# Side-chain changes in a nanobody designed against 6-carboxy-5,6,7,8-tetrahydropterin synthase

The target is this enzyme from Thermoflavifilum: MNRVRVTRVFHFEAAHALYGYDGKCRHIHGHGYELHVTLMGEPLQDPSHPKQGMVMDFGDIKQCIQQHIIEQFDHALLLCKHTPFIELADALQQHTDRIVWLDYTPTCENLVIDFARRIQSVLPAHVQLHHLTLYETPSSYASWYAEDQPA

The starting binder is a nanobody: QVQLQESGGGLVQAGSSLRLACAATGSTDNIILTGWYRQAPGKQRGMVAIIFLGVLALYADSVKGRFTISRDNAKNTVYLQMNSLKPEDTATYYCHAVASVLIGGEYRVAHYWGQGTQVTVSS

The site includes a largely hydrophobic helical stretch of the target (Pro84, Phe85, Glu87, Leu88, Leu92, His95), the strand residues Leu77 and Leu79, and loop residues such as Tyr19, Cys25, Ile28 and Thr96. Numbering runs sequentially along each chain and follows no antibody scheme.

All structures and binding effects here are computed predictions, not experimental results. Each mutant is made from, and compared with, the parent sequence, meaning the best design so far.

1. What happens on changing tyrosine 107 to serine and valine 109 to tyrosine in CDR3? Tyr107 lies against target Asp22 and Gly23, hydrogen bonding to the Asp22 backbone, while Val109 meets target Pro84 and Glu87. Predicted binding is reduced. No reliable bound structure emerges, so contacts cannot show which substitution is responsible.

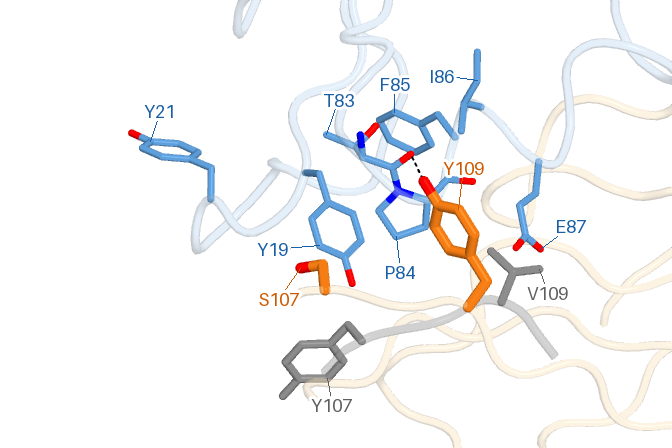
Tyrosine 107 to serine and valine 109 to tyrosine near target Tyr19, Pro84 and Glu87, with old side chains gray, new ones orange and target residues blue. Here and below, any dashes link polar atoms that lie close in one sampled model; a bond that most other predictions lack is treated as absent in the text.

2. How about phenylalanine 52 to tyrosine, with tyrosine 107 to leucine? Phe52, in CDR2, sits among target Ile28, Leu77, Leu79, Phe85, Leu88 and Leu92, and Tyr107 rests on the target's Asp22 loop. The pair is computed to be unfavorable. The binder's placement becomes uncertain; burying a hydroxyl among hydrophobic residues may be costly, though either change could contribute.

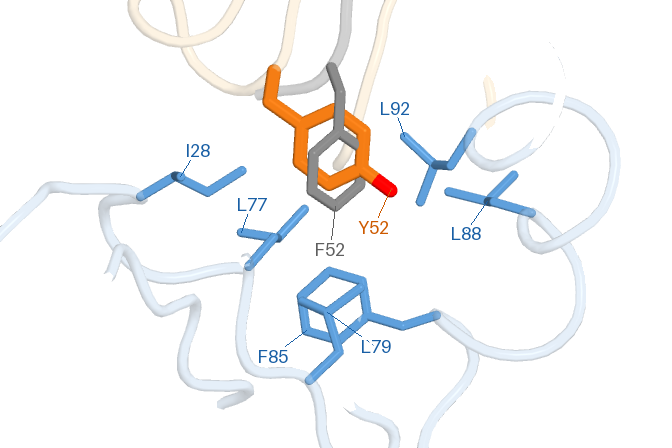
Phenylalanine 52 to tyrosine among target Leu77, Leu79 and Phe85.

3. Does leucine 53 to methionine make a difference? This CDR2 leucine touches target Ile28 and Phe85. Predicted binding is essentially unchanged, and leucine stays. Methionine keeps those neighbors and also reaches target Cys25 and His27, but the cost of ordering a flexible chain may offset the extra contact.

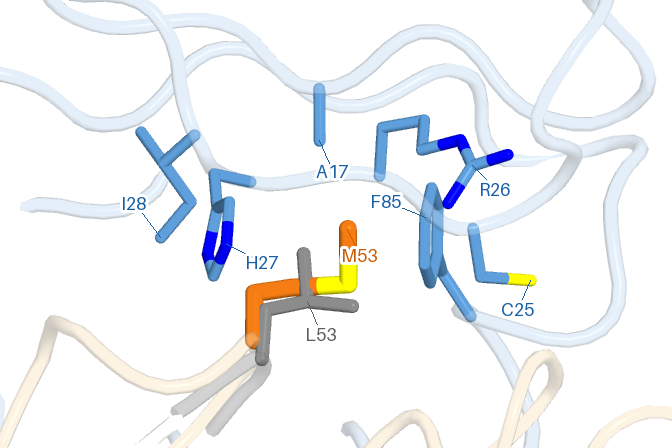
Leucine 53 to methionine beside target Cys25, His27, Ile28 and Phe85.

4. What does alanine 110 to glycine do? Ala110, in CDR3, has no stable contact with the target. The substitution reduces predicted binding and leaves the complex poorly defined. Direct contacts offer no explanation, although glycine may loosen the loop.

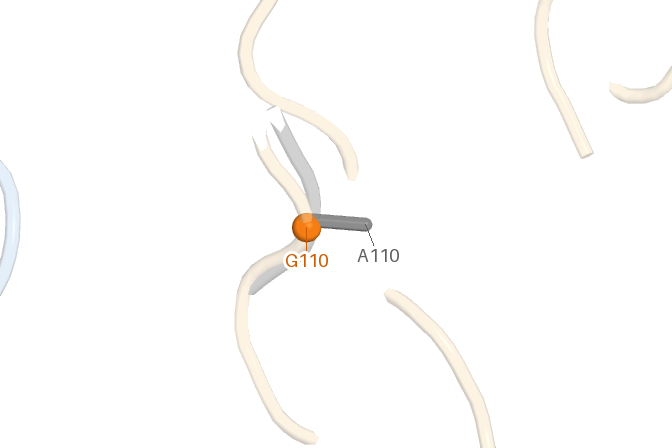
Alanine 110 to glycine, with no target residue near enough to draw.

5. What follows from isoleucine 32 to valine in CDR1? Ile32 nestles against target Cys25, Phe85 and Leu88. This mutant is computed to be unfavorable, with no dependable docking arrangement. Valine is one carbon smaller and may fill the space beside the target helix less well.

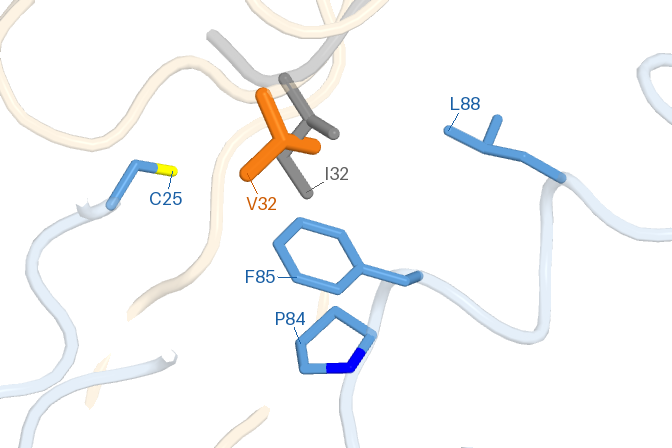
Isoleucine 32 to valine near target Cys25, Phe85 and Leu88.

6. How does valine 98 to alanine fare? Val98, in CDR3, contacts target Leu88. Predicted binding is greatly improved, and this mutant becomes the parent sequence. Alanine still touches Leu88, while the backbone of binder Val109 gains a hydrogen bond to target Glu87 and binder Phe52 loses its Leu88 contact. The smaller side chain plausibly lets CDR3 settle against the helix.

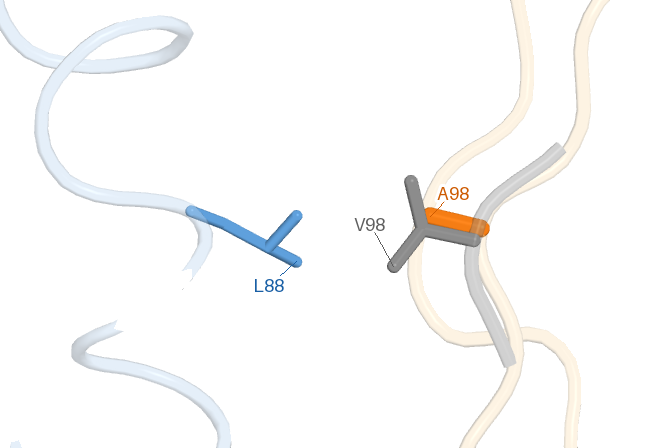
Valine 98 to alanine next to target Leu88.

7. What if leucine 53 goes to arginine and tyrosine 107 to phenylalanine? Leu53 now touches target Cys25, Ile28 and Phe85; Tyr107 meets target Tyr19, Asp22 and Gly23, retaining its hydrogen bond. Predicted binding is sharply reduced. Arg53 only grazes Cys25 and Ile28, Phe107 lies on target Tyr21, Asp22 and Gly23 without the hydrogen bond, and contacts shift elsewhere. A charge probably suits the hydrophobic patch poorly, but its effect is not isolated.

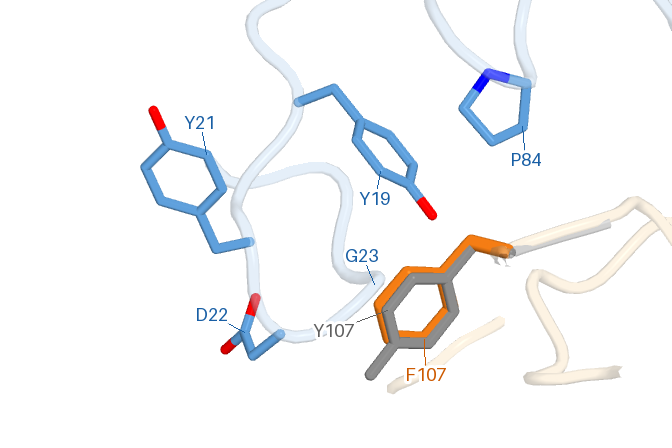
Tyrosine 107 to phenylalanine near target Tyr21, Asp22 and Gly23.

8. What comes of pairing phenylalanine 52 to tyrosine with tyrosine 107 to proline? Phe52 occupies the target's hydrophobic patch around Leu77, Leu79 and Phe85, while Tyr107 lies along its Asp22 loop. The combination is computed to be strongly unfavorable, and the binder cannot be placed reliably. A buried hydroxyl or proline's restricted backbone could be responsible; this mutant alone cannot distinguish them.

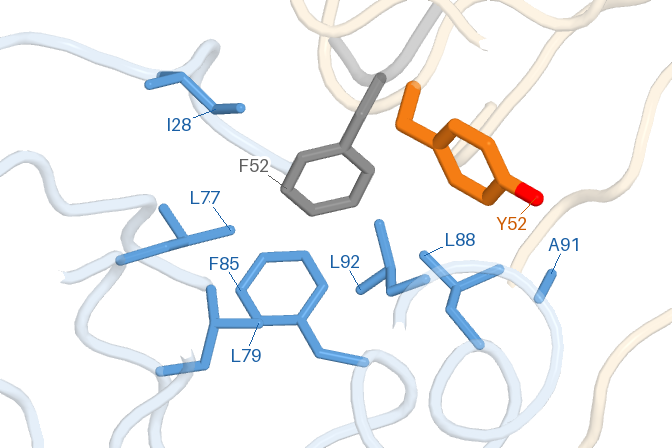
Phenylalanine 52 to tyrosine with target Ile28, Leu79, Phe85 and Leu92.

9. What is the effect of asparagine 30 to glutamine plus leucine 56 to glutamine? Asn30, in CDR1, brushes target Gly23 and Lys24, and Leu56, in CDR2, skims target Ile28 and Leu77. Predicted binding is much reduced. Gln30 adds a faint contact with target Asp22, and Gln56 keeps only Leu77. Binder Leu33 gains target Leu92, while binder Leu58 loses target His95. These modest shifts do not explain so large an effect.

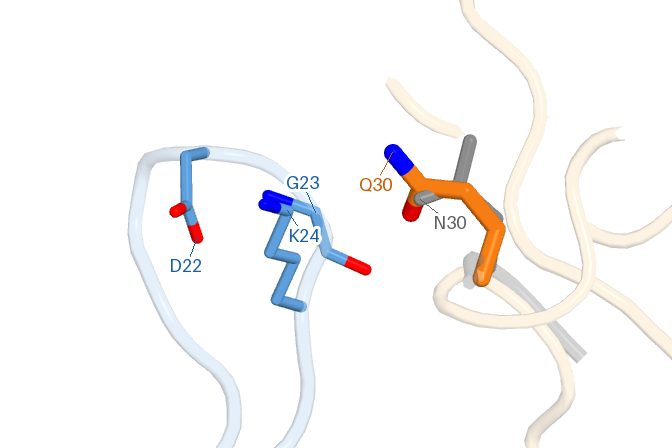
Asparagine 30 to glutamine beside target Asp22, Gly23 and Lys24.

10. What about phenylalanine 52 to alanine on its own? The ring contacts target Ile28, Leu77, Leu79, Phe85 and Leu92. Its removal is computed to be highly unfavorable, with no convincing complex. A methyl group probably leaves much of this hydrophobic patch uncovered.

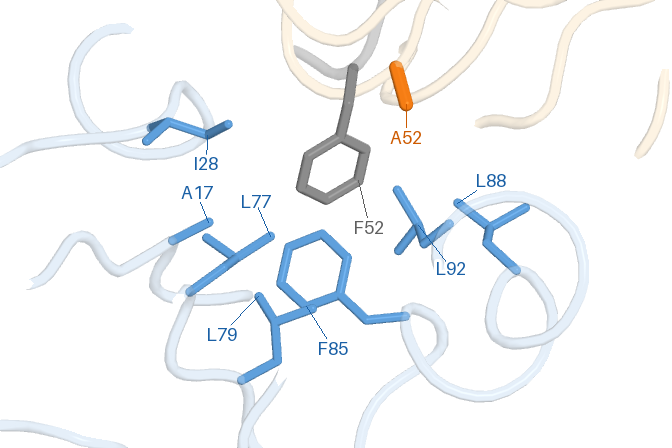
Phenylalanine 52 to alanine among target Leu77, Leu79, Phe85 and Leu92.

11. How does tyrosine 107 to proline behave alone? Tyr107 contacts target Tyr19, Asp22 and Gly23 and hydrogen bonds to the Asp22 backbone. Predicted binding is about unchanged, so tyrosine stays. Proline rests against target Tyr19 and Pro84, suggesting that the hydrogen bond is dispensable. That makes Tyr52 the likelier cause of the loss in mutant 8.

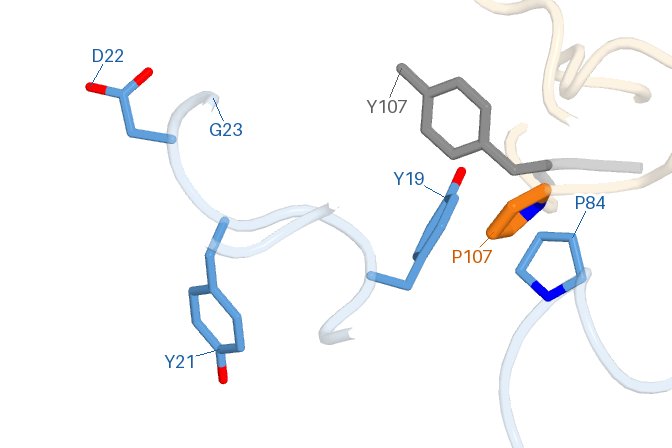
Tyrosine 107 to proline near target Tyr19, Asp22 and Pro84.

12. What do leucine 33 to valine and tyrosine 59 to aspartate do together? Leu33, in CDR1, leans on target Leu88, and Tyr59, in CDR2, just reaches target His95. They greatly reduce predicted binding. Val33 makes only glancing contact with Leu88, and Asp59 remains marginal at His95. Shorter reach at position 33 may matter, as may the new charge.

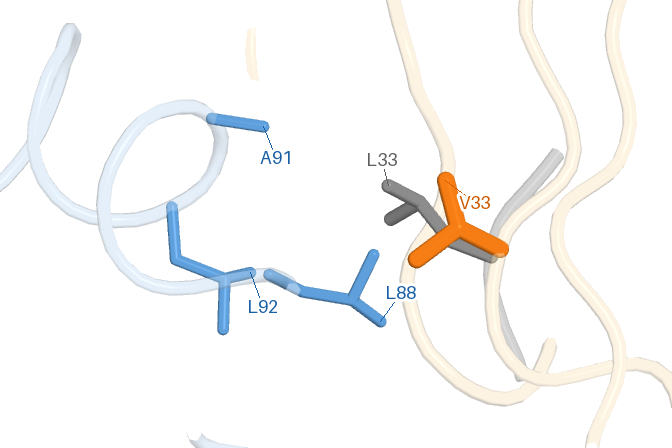
Leucine 33 to valine beside target Leu88, Ala91 and Leu92.

13. What about asparagine 30 to serine with isoleucine 32 to leucine? Asn30 lightly touches target Gly23 and Lys24, while Ile32 meets target Cys25, Phe85 and Leu88. Predicted binding is improved, and both substitutions enter the parent sequence. Ser30 has no persistent target contact, Leu32 keeps Phe85 and Leu88, and binder Phe52 regains Leu88. Leucine's branching may fit the helix better, though serine could share the credit.

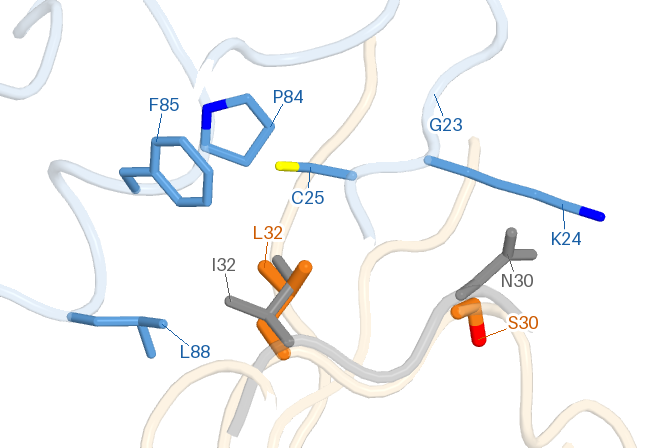
Asparagine 30 to serine and isoleucine 32 to leucine near target Lys24, Cys25, Phe85 and Leu88.

14. How do leucine 32 to glycine and phenylalanine 52 to isoleucine fare? Both original residues touch target Phe85 and Leu88, and Phe52 also meets target Leu77, Leu79 and Leu92. The mutant is computed to be very unfavorable, and its bound arrangement is unclear. Together, the changes probably strip too much hydrophobic bulk from the interface.

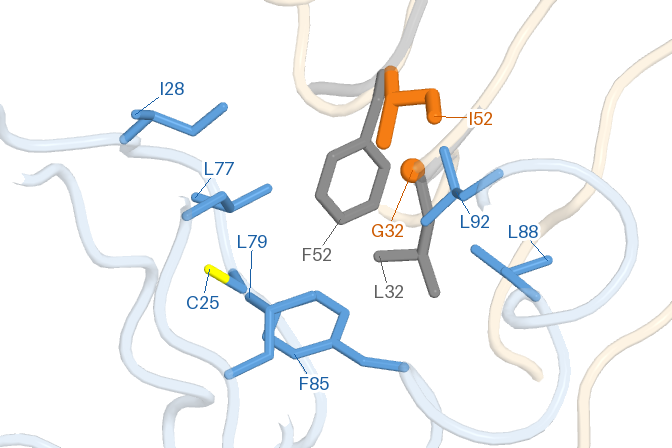
Leucine 32 to glycine and phenylalanine 52 to isoleucine, overlaid on the parent's pose, near target Phe85 and Leu88.

15. What results from leucine 53 to serine with arginine 108 to phenylalanine? Leu53 covers target Cys25, Ile28 and Phe85, and Arg108, in CDR3, forms a salt bridge with target Glu87. Predicted binding is strongly reduced, with no trustworthy structure to inspect. Lost hydrophobic contact, the lost charge pair, or both could account for it.

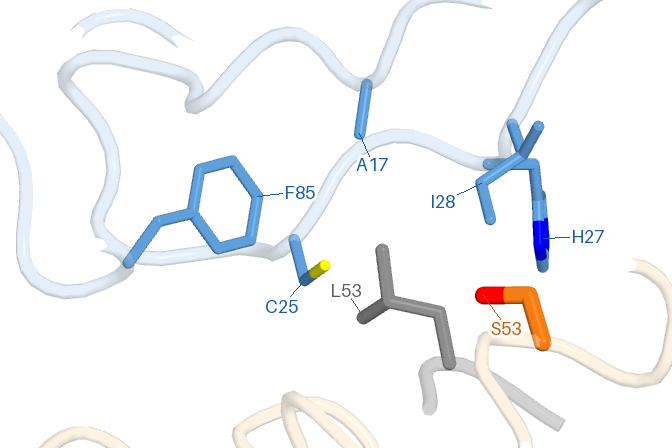
Leucine 53 to serine beside target Cys25, Ile28 and Phe85.

16. What happens with threonine 34 to glutamate and leucine 58 to phenylalanine? Thr34, in CDR1, makes no consistent target contact, while Leu58, in CDR2, touches target Leu92, His95 and Thr96. The pair is computed to be favorable and is carried forward. Glu34 also lacks a steady partner on the target, and Phe58 keeps His95 and Thr96 but gives up Leu92. An aromatic ring may suit the histidine, or Glu34 may act indirectly; the contacts do not settle it.

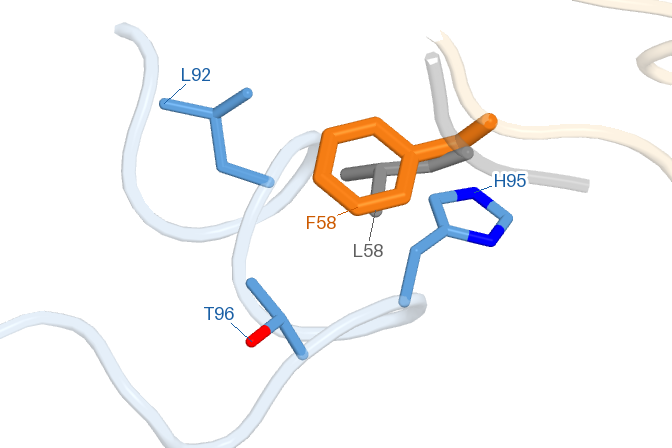
Leucine 58 to phenylalanine near target Leu92, His95 and Thr96.

Mutant 16 is the best design overall, carrying Ser30, Leu32, Glu34, Phe58 and Ala98. Its interface is confidently modelled, and predicted binding is greatly improved over the start.

Its sequence is: QVQLQESGGGLVQAGSSLRLACAATGSTDSILLEGWYRQAPGKQRGMVAIIFLGVLAFYADSVKGRFTISRDNAKNTVYLQMNSLKPEDTATYYCHAAASVLIGGEYRVAHYWGQGTQVTVSS

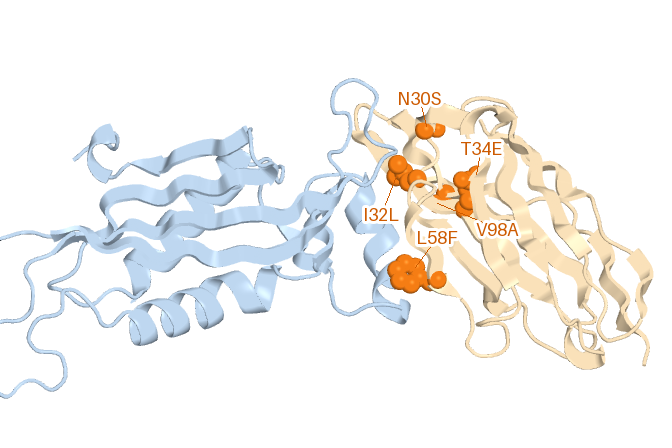
The final complex, with the target pale blue, the binder pale orange and side chains that differ from the start as orange spheres.

The predictions favor a binder that covers target Phe85, Leu88 and their neighbors with hydrophobic side chains. That means phenylalanine at binder position 52, leucines at 32 and 33, and leucine or methionine at 53. Position 98 does better with alanine than valine, the only gain traced to a single substitution. Phe58 against target His95 is favored together with Glu34, as is Leu32 with Ser30.

Around that core, the favored model pairs target Glu87 with binder Arg108 and the Val109 backbone, and target Tyr19 with binder Ser100, while position 107 accepts tyrosine or proline. The predictions argue against shrinking binder residues 32 or 52 and against glycine at 110. Less directly, paired substitutions warn against a hydroxyl on the ring at 52 and a polar or charged side chain at 53.